Designing a Minibinder for the RNA-Binding Domain of Ribonuclease 3

The binder covers a patch where two helices, a strand edge and nearby loops meet, mixing hydrophobic side chains with histidines and glutamates. This surface belongs to the double-stranded RNA-binding domain of ribonuclease 3 from Nitratiruptor sp.

Target sequence: DFKTALQEFTQAHYGITPTYKLLGSSGPDHKKEFEVAVLLHEETISTAKGRSKKAAQQEAAKEALKILKA

Starting design: MSKRSLRRVARRIKRQFRRLKRIAKRLKKQAKDPRIKRRIKRVIRKITQLQKELAEAEKKHLSAKILKKFQNYANLYEVLVKRNRKRVKASQ

Folding the sequences together gives this model.
């Protein structure tokens, strides 16, 4: 679970809990796509898209971990 | 931690914030993409806010816990400034 892993990482390294912001949605109802940002201290770390808000959050958390661990 | 050790740690953190702010200001001048400029401008504002908060903490009460919090923020902004440097390079 990338959201959990990100929270653990950012708590351990920065003492911060990540937040998630919905940037928007698009597409027809049966193929809706959501875009979400991960933020630390009000700064966007990553964005990602997904078929649900939850899926987009997981993808954004995965990308954020790659960025913070690089 | 002694009062002298706390002051030494605070000075180190202040130097890190000053350096990061200098780099960010240079990146802002180099950036041509207005979206990237806005991101960097916000980072500069946040570093400035953190500098102010650290100065206020020094006036009131410093502890190892408080300094760890600021060190953690400085390390985060190191990552964010490096990321914006890559964005500027990639956009030009």
């Amino acid at each position: 679970d990338f959201k959990t892993a990100l929270q653990e990482f950012t708590q351990a390294h920065y003492g911060i809990t990540p937040t998630y912001k919905l940037l928007g949605s698009s597409g027809p109802d049966h193929k809706k796509e959501f875009e979400v940002a991960v933020l630390l201290h009000e700064e966007t770390i990553s964005t990602a898209k997904g078929r649900s808000k939850k899926a987009a959050q997981q993808e954004a958390a995965k990308e954020a971990l790659k960025i913070l661990k690089a | 931690m002694s009062k002298r050790s706390l002051r030494r740690v605070a000075r180190r953190i202040k130097r890190q914030f000053r350096r990061l702010k200098r780099i960010a200001k240079r990146l802002k001048k180099q950036a041509k993409d207005p979206r990237i400029k806005r991101r960097i401008k916000r980072v500069i504002r946040k570093i400035t806010q953190l500098q102010k908060e650290l100065a206020e903490a020094e006036k009131k009460h410093l502890s190892a816990k408080i300094l760890k919090k600021f060190q953690n923020y400085a390390n985060l902004y190191e990552v964010l400034v490096k990321r914006n440097r890559k964005r500027v390079k990639a956009s030009q």

All structures and binding effects here are a model's predictions, and none has been measured. Each round makes replacements in the template, the best design so far, and is judged against it. The starting binder, a 92-residue helical protein, meets the target through its second and third helices.

1. Problem: What follows from Arg42→Tyr in helix 2 and Tyr73→Gln in helix 3? Solution: The pair ranks lower and is dropped. Position 42 trades a salt bridge with target Glu43 for a hydrogen bond to Glu42. Gln73 bonds to the backbone of target Tyr14 but gives up the ring's contacts with Ile16 and His41. Binder Lys46 also loses its salt bridge, and gains elsewhere apparently fail to compensate.

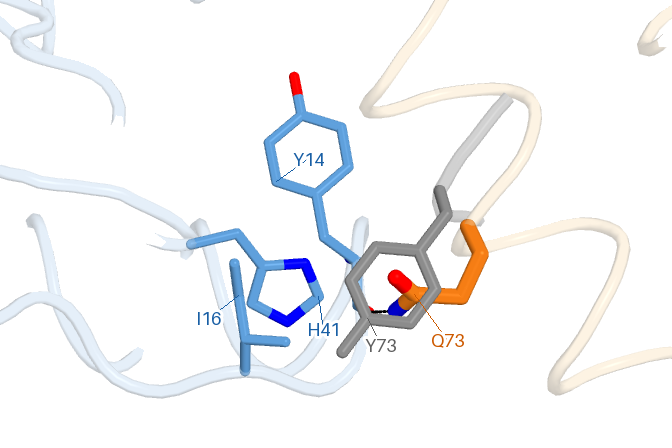
Tyr73→Gln beside Tyr14, Ile16 and His41, with the old side chain gray, the new one orange and target residues blue. Here and below, any dashes link polar atoms that lie close in one sampled model; the discussion ignores those that don't recur across predictions.

2. Problem: How does the binder respond to Arg42→Lys, Lys46→Arg and Tyr73→Glu? Solution: Computed binding goes down, so the template stays. Although positions 42 and 46 remain positive, their salt bridges to target Glu43 and Glu42 disappear. Glu73 hydrogen-bonds to target His41, while binder Tyr77 stops doing so. Keeping a charge does not guarantee keeping its partner.

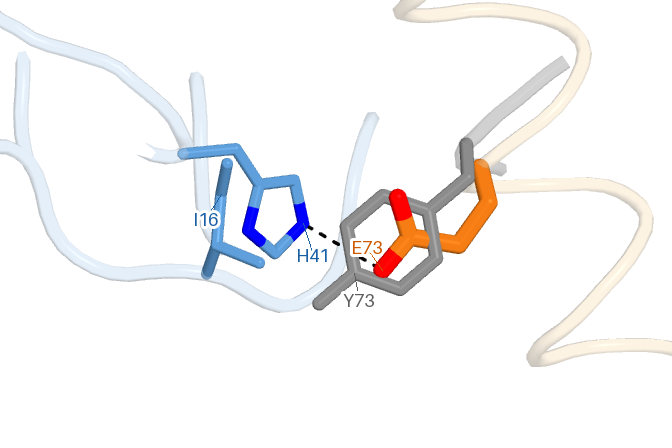
Tyr73→Glu with target Ile16 and His41.

3. Problem: What do Arg39→Leu, Tyr77→Leu and Leu80→Phe do together? Solution: They are disfavored by the calculation and discarded. The model cannot place this binder reliably, so its new contacts are unknown. Arg39 has no steady partner in the template, but Tyr77 hydrogen-bonds to target His41, and both Tyr77 and Leu80 rest against Glu43. Leucine cannot supply that bond.

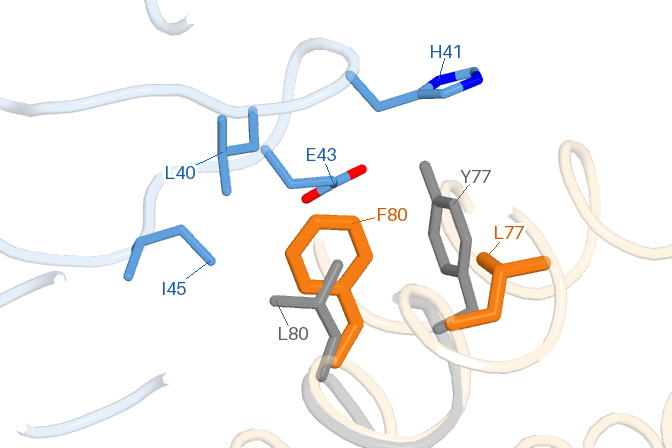
Leu80→Phe and Tyr77→Leu near target Leu40, His41, Glu43 and Ile45.

4. Problem: Where do Tyr73→Phe, Leu80→Glu and Arg87→Lys, all in helix 3, leave the design? Solution: It is far less likely to bind, by the model, and is set aside. No dependable arrangement emerges. Glu80 would put a negative charge beside target Glu43, a plausible source of repulsion, though the other replacements may contribute.

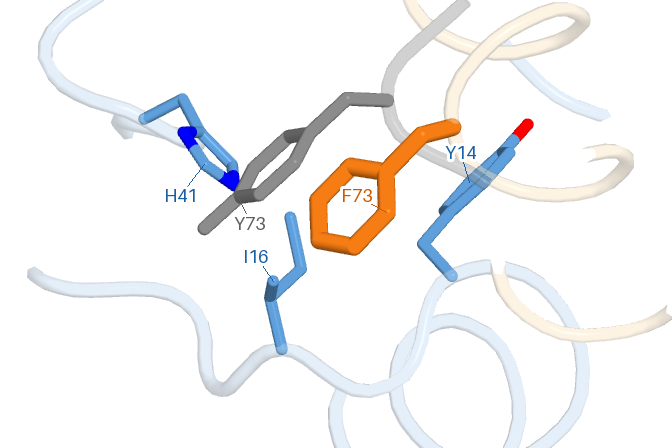
Tyr73→Phe with target Tyr14, Ile16 and His41.

5. Problem: What is the effect of Lys46→His, Asn72→Ile and Tyr73→Ile? Solution: The set ranks much lower and is not kept. The binder's position becomes uncertain. The original residues touch target Glu42, Tyr14, and Ile16 with His41, respectively, so several parts of the interface change at once and the cause cannot be singled out.

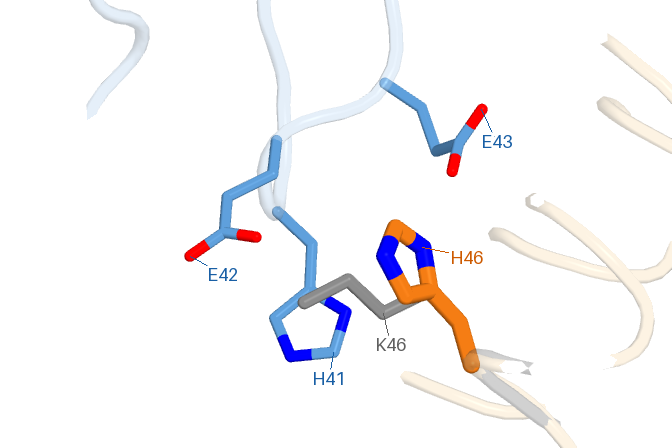
Lys46→His, laid onto the template's pose, near target His41, Glu42 and Glu43.

6. Problem: How do Arg39→Lys, Leu80→Arg and Arg83→Gln fare? Solution: They are expected to reduce affinity greatly, and the template stands. Again the model finds no trustworthy placement. Arginine near target Glu43 might seem complementary, but it displaces a compact nonpolar side chain, while Gln83 offers a polar amide to the target's hydrophobic Ile67.

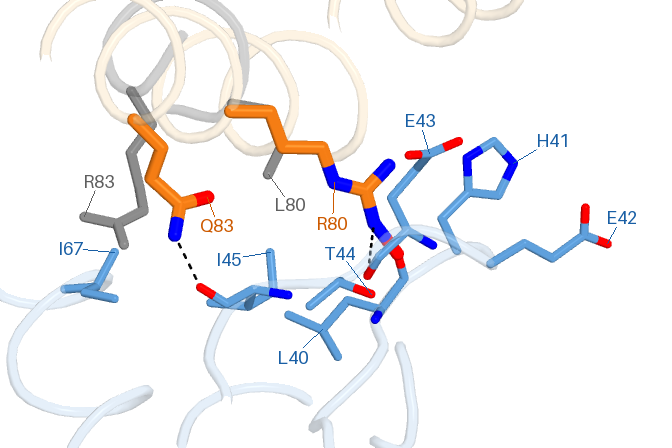
Leu80→Arg and Arg83→Gln near target Glu43, Ile45 and Ile67.

7. Problem: What comes of Arg35→Glu, Lys46→Arg and Leu76→Phe? Solution: Computed binding is about level, so none is adopted. Leu76 touches target Tyr14 and Leu40, and the larger Phe76 also reaches Ile16 and His41. Arg46 preserves the salt bridge to target Glu42, and position 35 stays out of contact. The broader coverage brings no net gain in this combination.

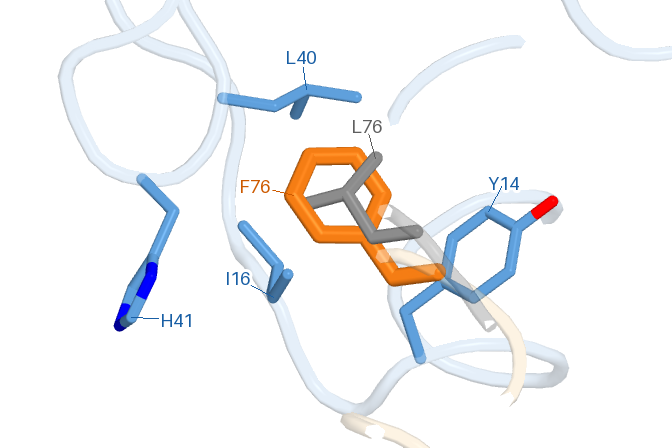
Leu76→Phe among target Tyr14, Ile16, Leu40 and His41.

8. Problem: How does the model judge Arg42→Met, Tyr73→Ile and Leu76→Tyr? Solution: The ranking hardly moves, and the template is retained. Tyr76 spreads across target Tyr14, Ile16, Leu40, His41 and Ile45 and hydrogen-bonds to the Leu40 backbone. Met42 loses the salt bridge to target Glu43, and Ile73 only grazes the surface. Gains and losses may cancel.

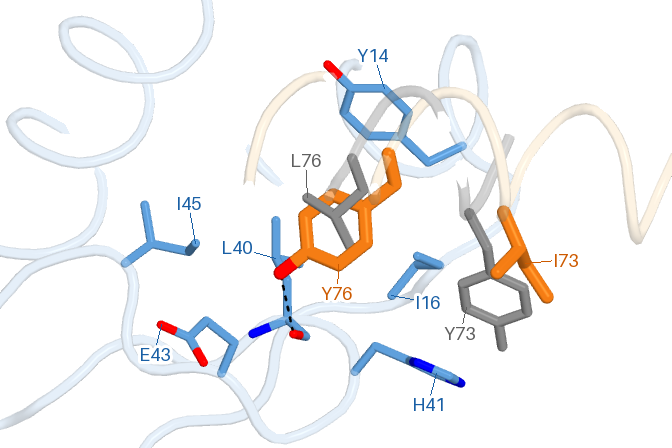
Leu76→Tyr and Tyr73→Ile with target Tyr14, Ile16, Leu40, His41 and Ile45.

9. Problem: What happens with Tyr77→Lys, Leu80→Gln and Arg83→Asn along helix 3? Solution: Computed binding falls steeply, and the variant is abandoned. Its docking is too uncertain to read. The template's residues lie against target His41, Glu43 and Ile67, and these polar substitutes probably offer a poorer surface to settle against.

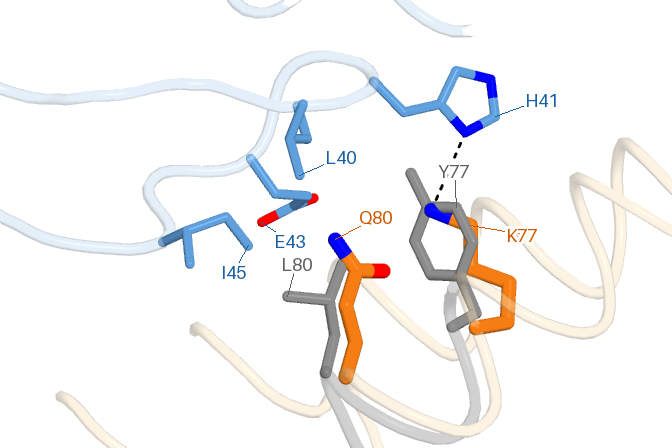
Leu80→Gln and Tyr77→Lys near target Leu40, His41, Glu43 and Ile45.

10. Problem: What does Arg83→Ile do alone? Solution: It is favored by the calculation and enters the template. Arginine touches target Ile67, whereas isoleucine touches both Ile45 and Ile67. A branched hydrocarbon likely suits this nonpolar spot better than a charged or polar group, consistent with rounds 6 and 9. Binder Arg87 also gains a hydrogen bond to the backbone of target Thr44.

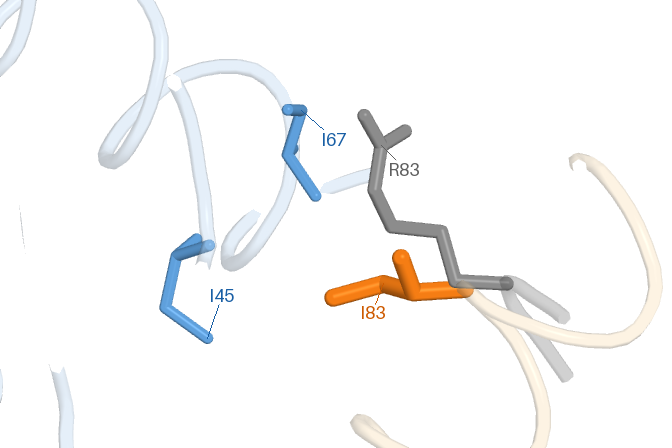
Arg83→Ile with target Ile45 and Ile67.

11. Problem: What results from pairing Asn72→Gly with Leu76→Phe? Solution: The pair is expected to enhance affinity greatly, and both are carried forward. Phe76 extends leucine's contacts with target Tyr14 and Leu40 to Ile16, His41 and Ile45. Gly72 merely brushes target His13 and Tyr14, where asparagine leans on Tyr14. Since Phe76 brings no net gain in round 7, its value may depend on room left by Gly72 or on Ile83, but neither idea is tested separately.

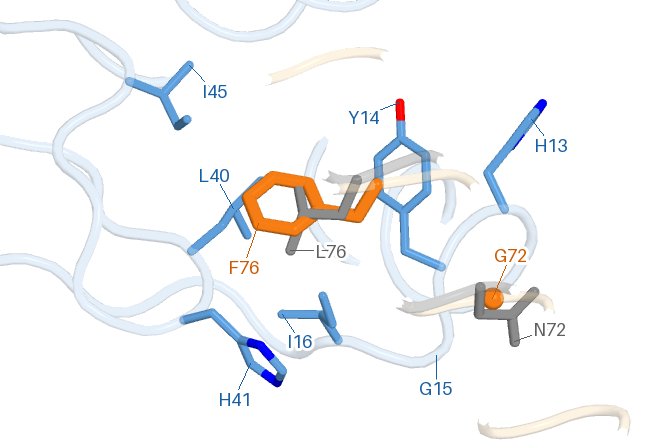
Leu76→Phe and Asn72→Gly with target His13, Tyr14, Ile16, Leu40, His41 and Ile45.

12. Problem: How do Lys46→Ala, Tyr73→Glu and Val79→Ala compare with the template? Solution: This variant is more likely to bind, by the model, and becomes the template. Glu73 lies against target His41 and hydrogen-bonds to it as binder Tyr77 loses that bond, and binder Asn75 gains one to the backbone of target His13. Yet Ala46 forfeits the salt bridge to target Glu42, and Ala79 loosens valine's contact with Tyr14 and Leu68. The contacts do not fully explain the gain, and Glu73 also appears in the lower-ranked round 2.

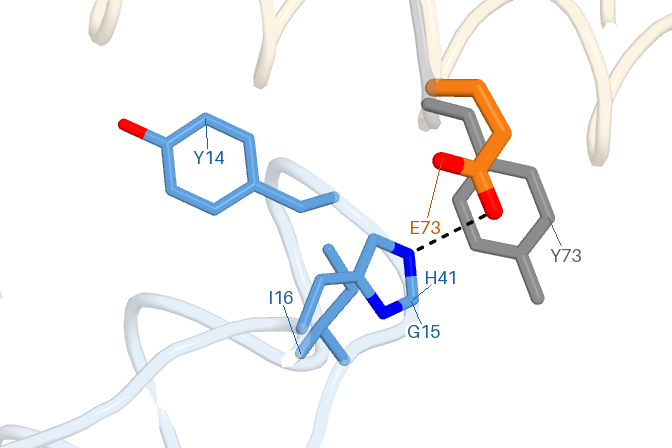
Tyr73→Glu with target Tyr14, Ile16 and His41.

13. Problem: What does Lys82→Arg in helix 3 do by itself? Solution: The calculation is essentially indifferent, so lysine stays. Lys82 has no steady partner, while Arg82 hydrogen-bonds to the backbone of target Leu68. A bond at the rim may gain little over bonding to water.

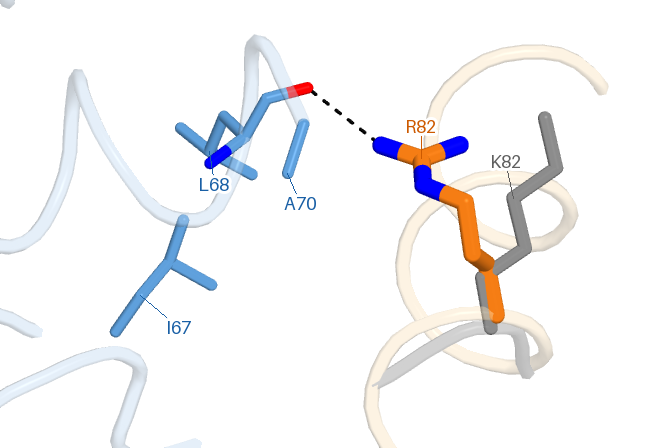
Lys82→Arg with target Ile67, Leu68 and Ala70.

14. Problem: What if Lys82→Arg comes with Leu6→Met in helix 1 and Arg35→Glu in helix 2? Solution: The design ranks about the same and is not adopted. Arg82 reaches the backbones of target Leu68 and Ala70, while positions 6 and 35 make no lasting target contact before or after.

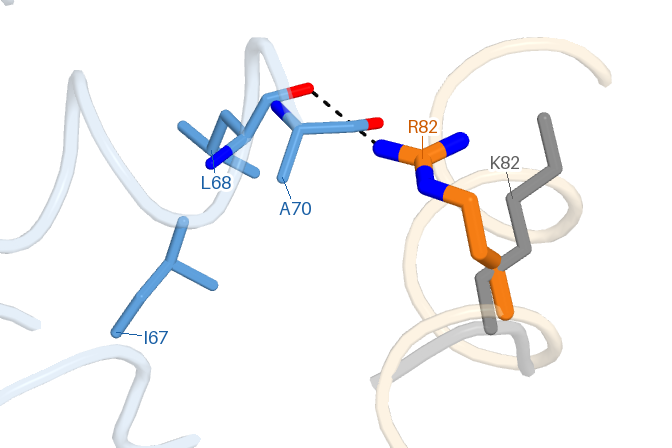
Lys82→Arg beside target Ile67, Leu68 and Ala70.

15. Problem: How does Lys82→Arg fare with Gln92→Asn at the binder's tail? Solution: Computed binding holds steady, as does the template. Arg82 again bonds to the backbones of target Leu68 and Ala70, and neither amide at position 92 engages the target.

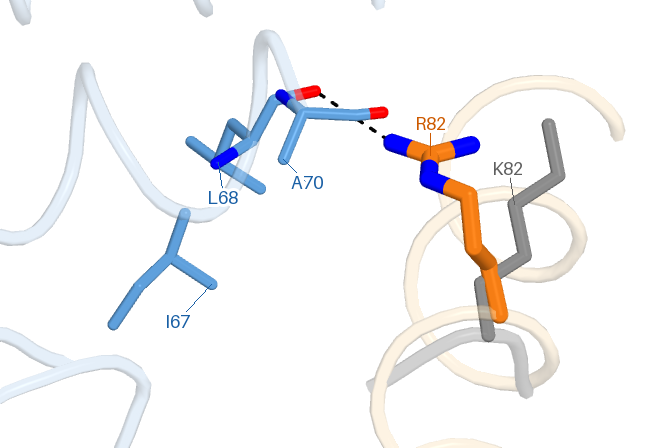
Lys82→Arg near target Ile67, Leu68 and Ala70.

16. Problem: What do Arg35→Glu, the loop replacement Ser63→Thr and Lys82→Arg yield? Solution: Expected affinity is about unchanged, and none is kept. Positions 35 and 63 stay clear of the target, and Arg82's bond to the backbone of target Leu68 again brings no evident benefit.

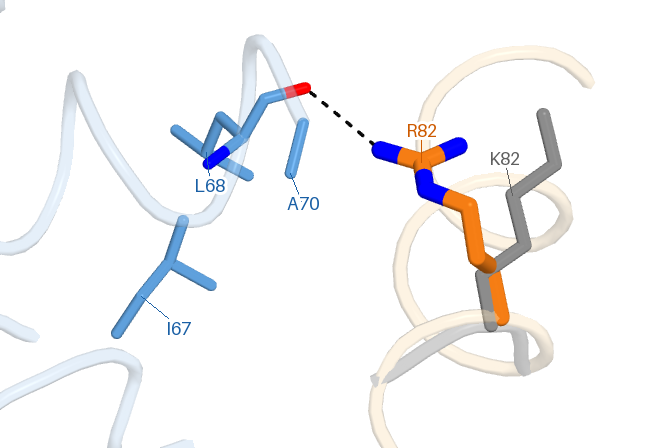
Lys82→Arg alongside target Ile67, Leu68 and Ala70.

The best design comes from round 12 and carries Lys46→Ala, Asn72→Gly, Tyr73→Glu, Leu76→Phe, Val79→Ala and Arg83→Ile. It ranks far above the start, with a confidently predicted interface.

Final design: MSKRSLRRVARRIKRQFRRLKRIAKRLKKQAKDPRIKRRIKRVIRAITQLQKELAEAEKKHLSAKILKKFQGEANFYEALVKINRKRVKASQ

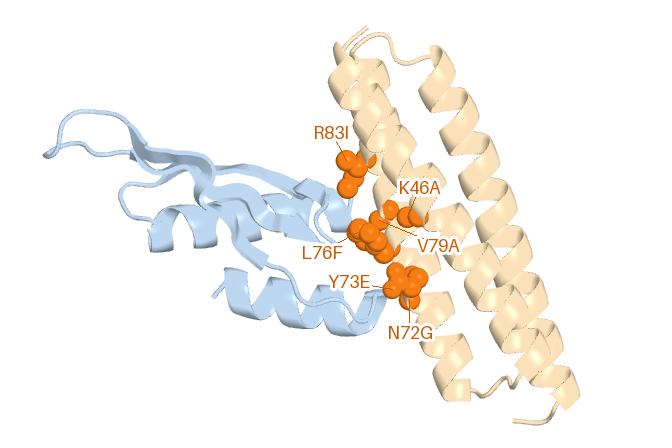
The final complex, with the target pale blue, the binder pale orange and side chains that differ from the start as orange spheres.

The predictions favor a binder whose third helix covers the target's nonpolar patches. They prefer a branched hydrophobic residue at 83 against target Ile45 and Ile67, the only gain traced to a single replacement. They also favor an aromatic ring at 76 over target Tyr14, Ile16, Leu40 and His41, in company with glycine at 72.

Binder Tyr77 and Leu80, against target His41 and Glu43, seem best preserved, since every variant altering either loses its reliable placement, though always alongside other replacements. Polar contacts complete the modelled interface: binder Arg42 with target Glu43, Glu73 with His41, and Asn75 and Arg87 with the backbones of His13 and Thr44. The predictions argue against charged or polar side chains at 80 and 83, and offer little reward for extra hydrogen bonds from position 82 or for the replacements tried away from the interface.